User: The target is the DUF11 domain-containing protein from Limimaricola cinnabarinus.

Target sequence: MGTSEGTANEGFPGDRLSYRIEVINAGTEPVTDIAIFDRTPPYTALDAAPANPVALATGVTCNVATPAPAGYSGPLNWTCTGALSPGDHGSVVFVVEIVP

Starting antibody Fv, numbered sequentially along each chain (H: heavy, L: light): VH: QVQLQQSGPGLVKPSQTLSLTCGISGDSISNTGAVWNWLRQSPSRGLEWLGRTFFYIRWFNDYAVSMKSRITINPDTSRNQFSLQLNSVTPEDTAVYYCAREGGNDPNAQFWVIDVWGRGTLVTVSS VL: QSVLTQPPSASGTPGQRVTISCSGSSSNIGALGANWYQQVPGKPPKLLIYYRDYRPSGVSDRFSGSKSGTSASLAISGLQSEDEADYYCEALDFSINTFVFGGGTKLTVL

Predicted complex (target, then binder):
Amino acid sequence: MGTSEGTANEGFPGDRLSYRIEVINAGTEPVTDIAIFDRTPPYTALDAAPANPVALATGVTCNVATPAPAGYSGPLNWTCTGALSPGDHGSVVFVVEIVP
Amino acid sequence: QVQLQQSGPGLVKPSQTLSLTCGISGDSISNTGAVWNWLRQSPSRGLEWLGRTFFYIRWFNDYAVSMKSRITINPDTSRNQFSLQLNSVTPEDTAVYYCAREGGNDPNAQFWVIDVWGRGTLVTVSS
Amino acid sequence: QSVLTQPPSASGTPGQRVTISCSGSSSNIGALGANWYQQVPGKPPKLLIYYRDYRPSGVSDRFSGSKSGTSASLAISGLQSEDEADYYCEALDFSINTFVFGGGTKLTVL
Repeated sequence: MGTSEGTANEGFPGDRLSYRIEVINAGTEPVTDIAIFDRTPPYTALDAAPANPVALATGVTCNVATPAPAGYSGPLNWTCTGALSPGDHGSVVFVVEIVP
Repeated sequence: QVQLQQSGPGLVKPSQTLSLTCGISGDSISNTGAVWNWLRQSPSRGLEWLGRTFFYIRWFNDYAVSMKSRITINPDTSRNQFSLQLNSVTPEDTAVYYCAREGGNDPNAQFWVIDVWGRGTLVTVSS
Repeated sequence: QSVLTQPPSASGTPGQRVTISCSGSSSNIGALGANWYQQVPGKPPKLLIYYRDYRPSGVSDRFSGSKSGTSASLAISGLQSEDEADYYCEALDFSINTFVFGGGTKLTVL
């Protein structure tokens, strides 16, 4: 059920990399209780707290479940409410900075 | 260099369908790093996002809530172009319509950044 | 009824530094900052600044962007007559999952 997409290439300290995690319901039934998990890549820290809340799709709202301020490195979690319709999609985004 | 070439009629009668086409040169409409948008601009409402089409695993279309009942955006992979159809137009739909690319291939590009715009097409809705 | 708020006009004389503000919310500018576009009359918008402070290749370093809280600012140093244009801010708004735009600022070079 969910997917992840990164735009990252190797870079220098201070460069910012954005990540989009695309969630797609490829099935024929609504999907509920969506949870999205990721983590900051090695040698990176969040440039900013991820947006919270996020309108993932019509009737689907996600909240950042783990506090993740600017400078944070580690696991990232979104907990979503509502039902993602068949064929529908949405994404959450986080941005990191490469650190020394 | 990526360029966007718009075509379509500049005058449409009320209640009819507005139809525009955007041709793409220098990029593929199936580029998974890009999102293909339609926007419009009028003096009274400024810039407005209308909708988008993009390919990621499959084709997706997203439309502005205010437009969703009247709008269709279609990709045409064989012609490397995408279209806008807006049904049941009124004089409030008079605007300059733009197609635009969001994203692209720059490794430092952020999602939701519009980096290429078409030249614009003035569409007047009048009887 | 633009979601982002810009002053409708700004002015300066050649050589001066001018700034154009853009006020938003935590769901838009507060999240990822703003993009900025220059629009010369009769032409489409052109990207000047993205992700609050990055400048595309080919854009003069006289243009700079910044973000403070839920507001963004575009600065133009060494003002020139060709800078006379409309300037728009734009951001992704995560509460509605779409772009939101400012109403534009008409910059006059005196």

Expert: Every structure here, and every gain, loss or tie, is a computed estimate rather than a measurement.

User: Does the L:A31->Y design lose affinity for the target?

Expert: No, predicted affinity is preserved. Tyrosine rests against target A51 as alanine does. Elsewhere, H:F111 reaches target V93, while L:F94 loses its hold on target V54, A55 and V93. The start remains the parent.

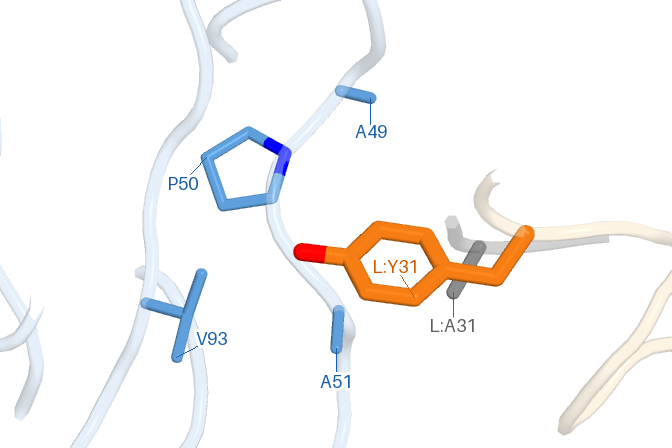
L:A31->Y near target A51 and V93, with the old side chain gray, the new one orange and target residues blue. Only one of the repeated predictions is pictured each time, with dashes for its possible hydrogen bonds; the discussion ignores those that don't recur across predictions.

User: Are H:F60->Y, H:P107->Y and L:Y54->E bad news for binding?

Expert: Neither good nor bad, as predicted, so the parent stays. H:Y60 keeps the ring contact with target I24 and H89, and H:Y107 only grazes the target. L:E54 trades packing and a backbone hydrogen bond at target R16 for a salt bridge, perhaps an even exchange.

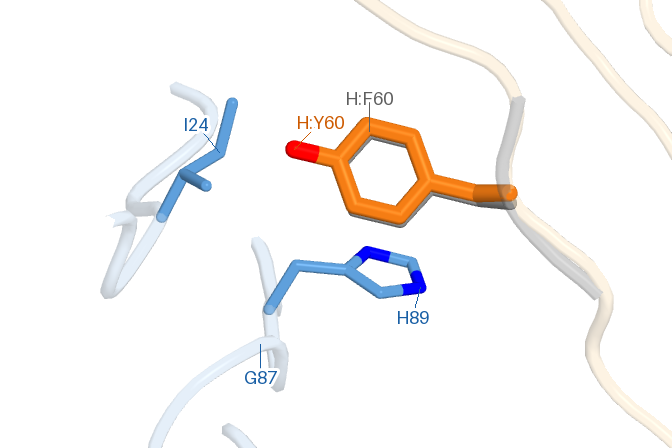
H:F60->Y with target I24, G87 and H89.

User: If H:Y56->E and H:I57->P were made, would binding suffer?

Expert: Yes, predicted binding suffers, and both are dropped. In CDR-H2, H:Y56 lies against target E22 and I24; glutamate gives that up, and proline loses a faint touch on I24. The pose shifts, taking H:R58 off target G87. Repulsion from E22 or a constrained backbone could be responsible.

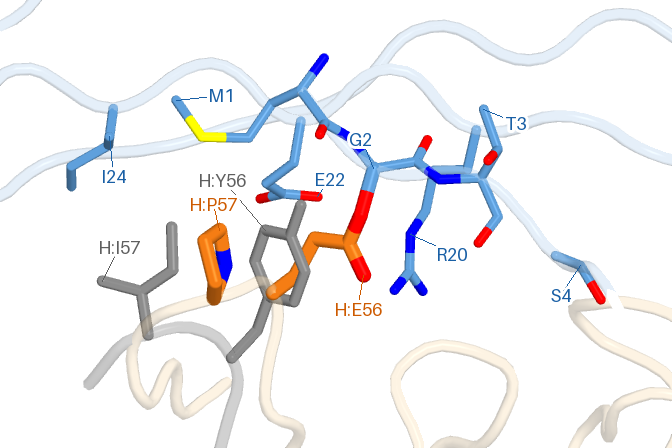
H:Y56->E and H:I57->P near target R20, E22 and I24.

User: Would H:F54->S disrupt binding?

Expert: No, it enhances predicted binding, and this design becomes the parent. The CDR-H2 phenylalanine leans on target H89, whereas serine makes no lasting contact. The ring seems dispensable, though the contacts do not explain the gain.

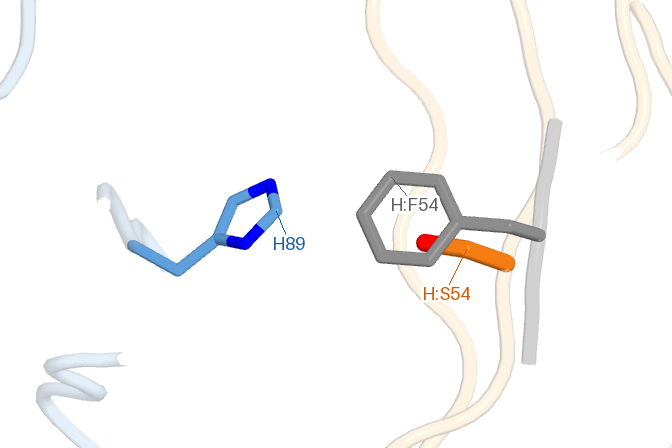
H:F54->S beside target H89.

User: Does H:W59->F weaken or strengthen the association?

Expert: Neither, in the prediction. Neither ring engages the target steadily, which probably explains the tolerance, although H:F111 picks up target L17. The parent is unchanged.

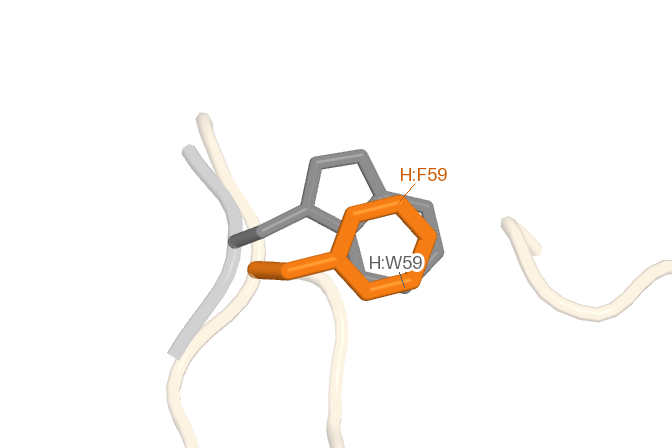
H:W59->F, with no target residue close enough to draw.

User: In what direction, if any, would L:N97->K move binding?

Expert: Downward, by prediction, so it is not kept. The CDR-L3 asparagine skims target A55 and L56, while lysine presses on A55 and hydrogen-bonds to the L56 backbone. These closer contacts leave the loss unexplained.

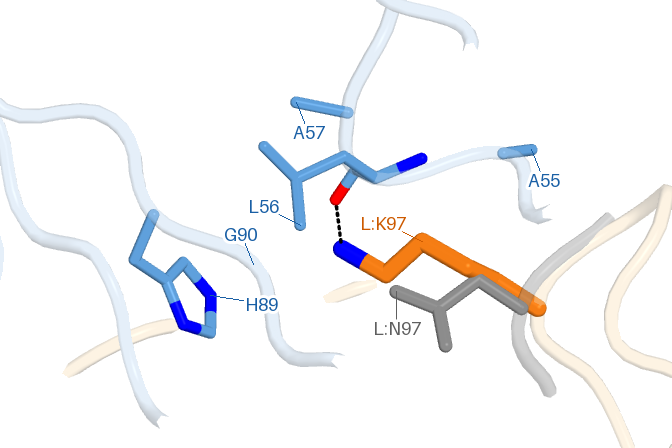
L:N97->K near target A55, L56 and H89.

User: Does the design with H:Y56->Q and L:L32->F lose affinity?

Expert: Yes, predicted affinity falls sharply, and the parent stays. L:F32 fits more closely than leucine against target V93 and V95, but H:Q56 leaves target I24 and only brushes E22 and R20. A polar residue may again suit H:56 poorly, though crowding by the new ring cannot be excluded.

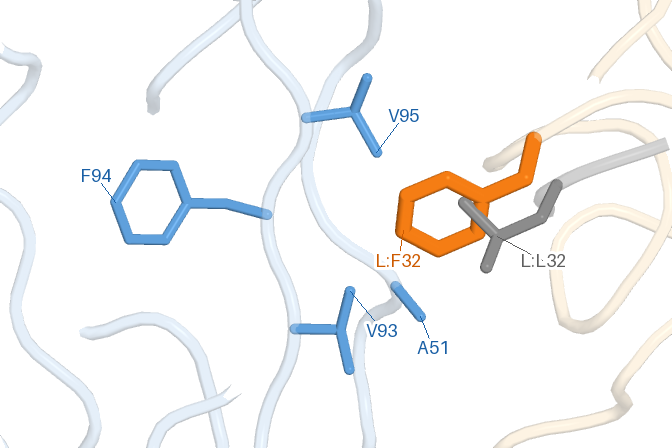
L:L32->F near target A51, V93 and V95.

User: Are H:Y56->M and L:Y54->W bad news?

Expert: Neither good nor bad in the prediction, so neither is kept. Methionine preserves the contact with target E22 and I24 and adds H89, suggesting that a nonpolar chain can replace the ring. L:W54 loses the backbone hydrogen bond to target R16 but covers R16 and D15.

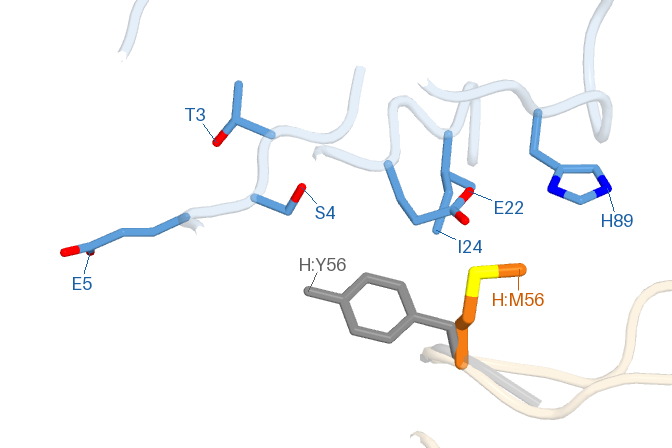
H:Y56->M with target E22, I24 and H89.

User: With H:F60->Y and H:P107->A, would binding suffer?

Expert: Yes, predicted binding suffers badly, and both are discarded. H:F60 sits against target I24 and H89 in the parent, and H:P107 has no steady contact. The new complex cannot be modelled reliably, so contacts offer no explanation. Losing proline might loosen CDR-H3, but both positions tolerate tyrosine in an earlier design.

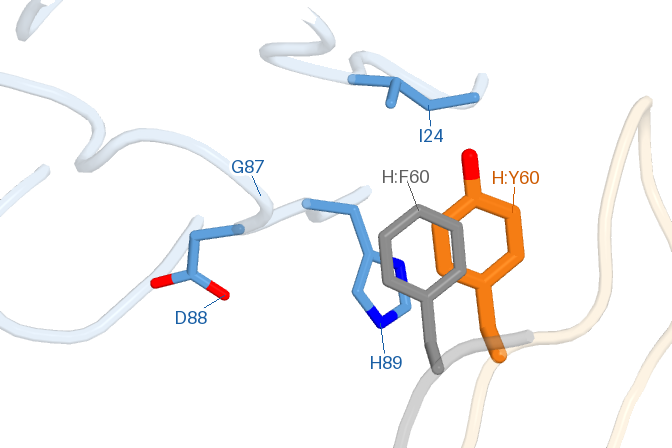
H:F60->Y near target I24, G87 and H89.

User: Would H:F60->L and H:A109->K disrupt binding?

Expert: No, together they enhance predicted binding and give the new parent. Leucine retains target I24 and H89 and adds E22, while the H:N61 backbone gains a hydrogen bond to H89. In CDR-H3, H:K109 just reaches target S18, where alanine has no steady contact. Either mutation could supply the gain.

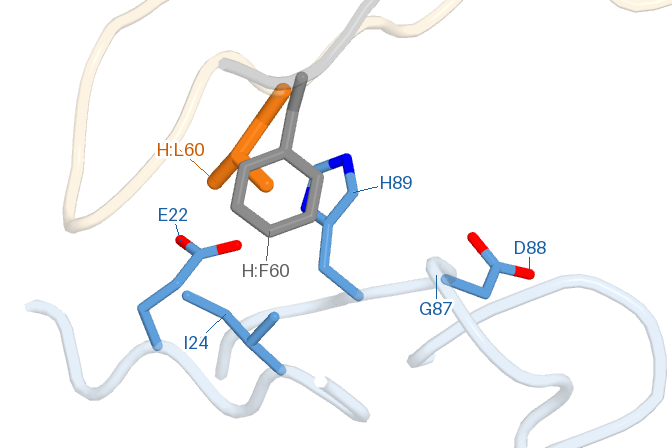
H:F60->L with target E22, I24 and H89.

User: Do H:Y56->L and L:L92->E weaken or strengthen the association?

Expert: They strengthen it, as modelled, and both carry forward. H:L56 keeps the contact with target E22 and I24. L:E92 replaces an unengaged CDR-L3 leucine and forms a salt bridge with target R20. The pose shifts, bringing H:F111 onto target L17 and V95. The charge pairing plausibly helps, but is not tested alone.

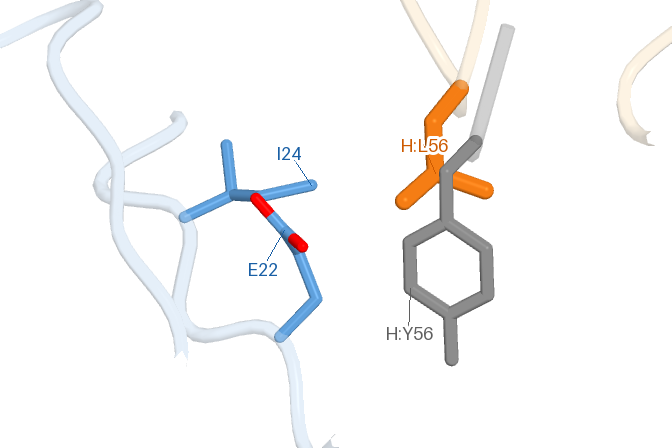
H:Y56->L against target E22 and I24.

User: Which way, if any, would H:L60->F, H:K109->N and L:T98->G move binding?

Expert: Predicted binding stays put, as does the parent. Phenylalanine covers target I24 and H89 much as leucine does. H:N109 loses the backbone hydrogen bond that H:K109 now makes with target S18, and L:98 stays clear of the target. H:I57 gains contact with target I24, possibly compensating.

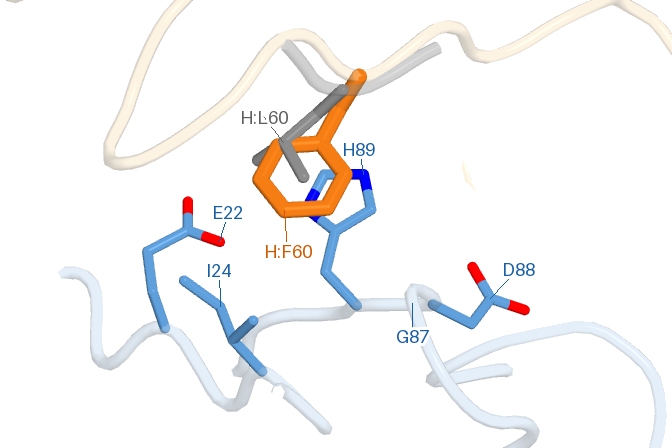
H:L60->F with target E22, I24 and H89.

User: Does the design with L:Y54->H and L:F94->Y lose affinity?

Expert: Yes, predicted affinity is lost, and both are dropped. L:H54 still touches target R16 but lacks tyrosine's hydrogen bonds to it. L:Y94 keeps target A51 and the backbone bond to A55, yet leaves V54 and V93. Its hydroxyl may suit that nonpolar patch poorly, though either mutation could be the cause.

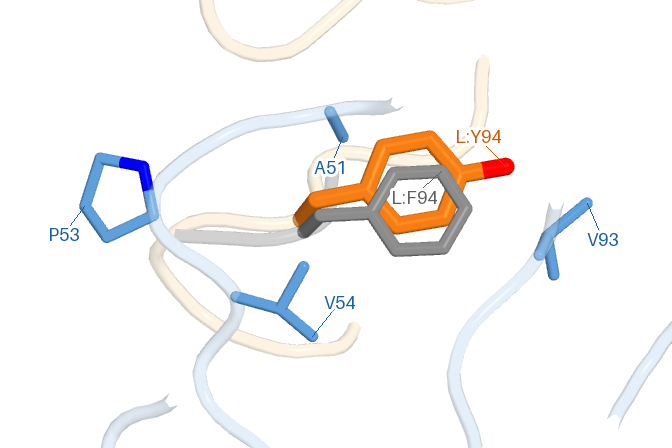
L:F94->Y near target A51, V54 and V93.

User: Is L:N97->K bad news on the current parent?

Expert: No, it is predicted to be good news, and it carries forward. Asparagine rests on target A55, whereas lysine lies along L56 and hydrogen-bonds to the backbones of both L56 and H89. The H89 bond is absent in the earlier lysine design, so the intervening mutations may position this side chain better.

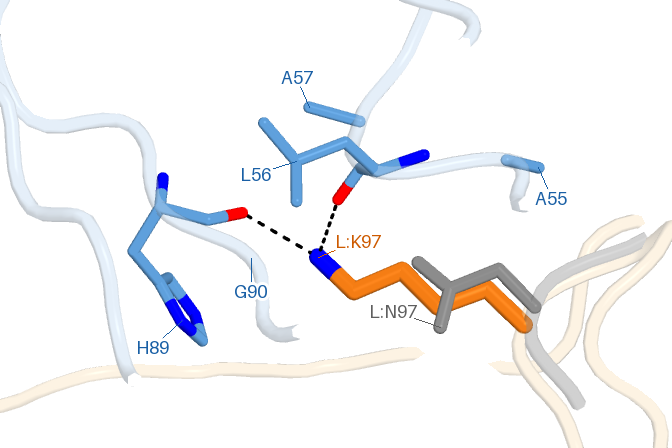
L:N97->K near target A55, L56 and H89.

User: If H:Q110->L, L:Y51->F and L:K97->V were made, would binding suffer?

Expert: Yes, predicted binding suffers greatly, and the parent stays. L:F51 remains against target R16 and V95 but lacks the hydroxyl that bonds to D47. L:V97 touches target A55 and cannot make lysine's hydrogen bonds. These losses probably outweigh new backbone bonds from L:F51 to R16 and from H:L110 to target S18, which glutamine only grazes.

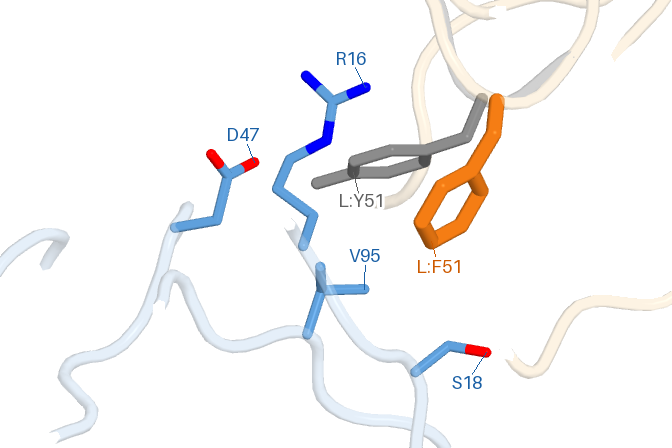
L:Y51->F with target R16, S18, D47 and V95.

User: Would H:V35->K, H:I114->F and L:R52->K disrupt binding?

Expert: No, they enhance predicted binding and make the new parent. In CDR-H1, H:K35 replaces an unengaged valine and pairs with target E22, despite the like charge of R20 nearby. L:K52 keeps arginine's salt bridge to target D47, still close to positive R16. H:114 makes no steady contact either way. The E22 bridge is a plausible contributor, but is not isolated.

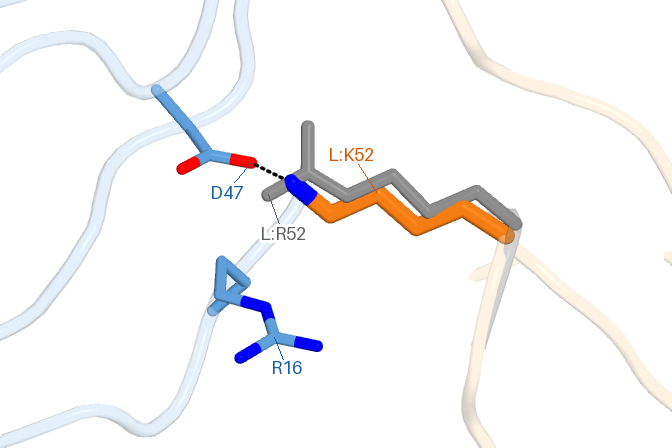
L:R52->K with target R16 and D47.

User: Do H:N108->K and L:G30->A weaken or strengthen the association?

Expert: Neither, by prediction, so the parent stands. H:K108 swaps a slight touch on target L17 for a salt bridge with E10, perhaps too exposed to add much. L:A30 skims target A48 and A49 just as glycine does.

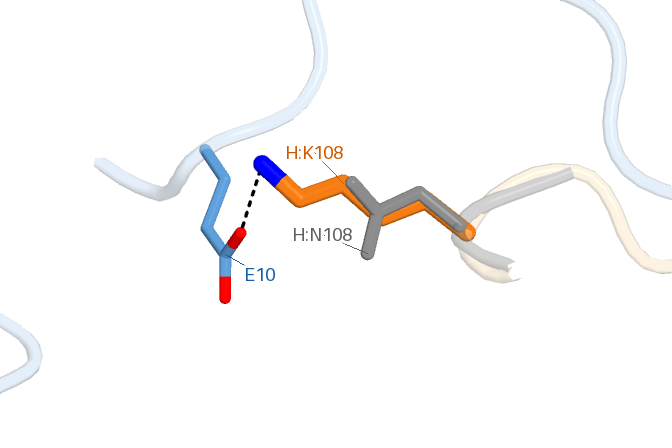
H:N108->K with target E10.

User: In what direction would H:S54->Y, H:N108->K and L:G30->A move binding?

Expert: In no direction, as computed, and none is kept. Unlike serine, H:Y54 meets target H89 and hydrogen-bonds to it. H:K108 now only brushes target E10 and L17, and L:A30 again skims A48 and A49. A ring at H:54 thus brings no evident benefit here.

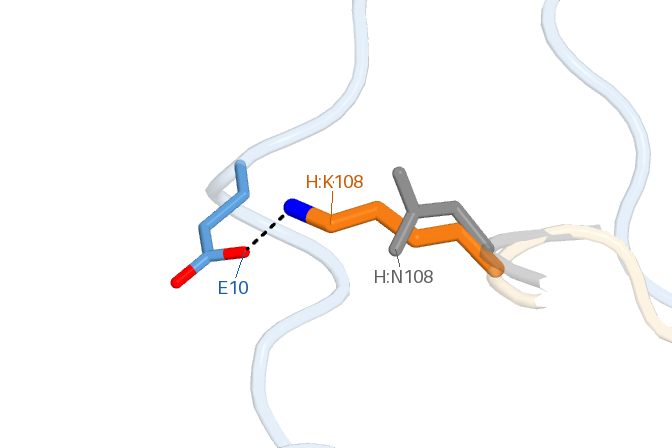
H:N108->K near target E10.

User: Which design is best overall?

Expert: The one combining H:V35->K, H:F54->S, H:Y56->L, H:F60->L, H:A109->K, H:I114->F, L:R52->K, L:L92->E and L:N97->K. Its predicted binding is far better than the start's, with a confidently modelled interface.

Final sequence: VH: QVQLQQSGPGLVKPSQTLSLTCGISGDSISNTGAKWNWLRQSPSRGLEWLGRTSFLIRWLNDYAVSMKSRITINPDTSRNQFSLQLNSVTPEDTAVYYCAREGGNDPNKQFWVFDVWGRGTLVTVSS VL: QSVLTQPPSASGTPGQRVTISCSGSSSNIGALGANWYQQVPGKPPKLLIYYKDYRPSGVSDRFSGSKSGTSASLAISGLQSEDEADYYCEAEDFSIKTFVFGGGTKLTVL

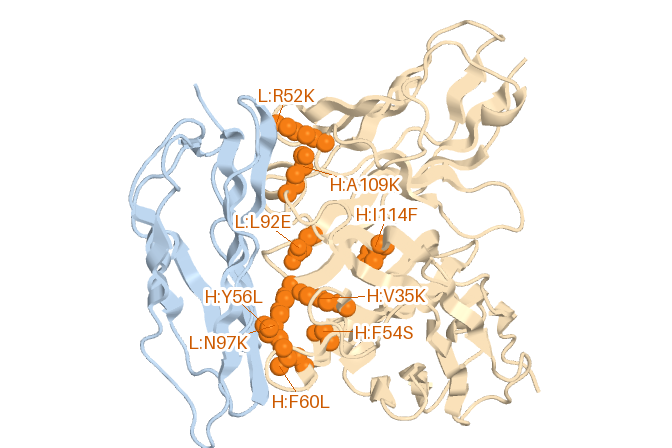
The whole final complex, with the target pale blue, the binder pale orange and side chains that differ from the start as orange spheres.

User: What does this target want from a binder?

Expert: The predictions favor nonpolar side chains over its strands: leucines at H:56 and H:60 around target I24, H:F111 on target L17 and V95, and L:F94 on target A51, V54 and V93. Small serine suffices at H:54.

They also favor matched charges: H:K35 with target E22, L:E92 with R20, L:D53 with R16 and L:K52 with D47. Hydrogen bonds complete the fit, from L:Y51 to target D47, L:Y54 to R16, and H:N61 and H:D62 to H89. L:K97 is favored where it reaches the backbones of both target L56 and H89.

The predictions argue against glutamate or glutamine at H:56, a hydroxyl at L:94, and stripping the hydrogen-bonding groups from L:Y51 and L:K97 together, though each warning comes from combined mutations.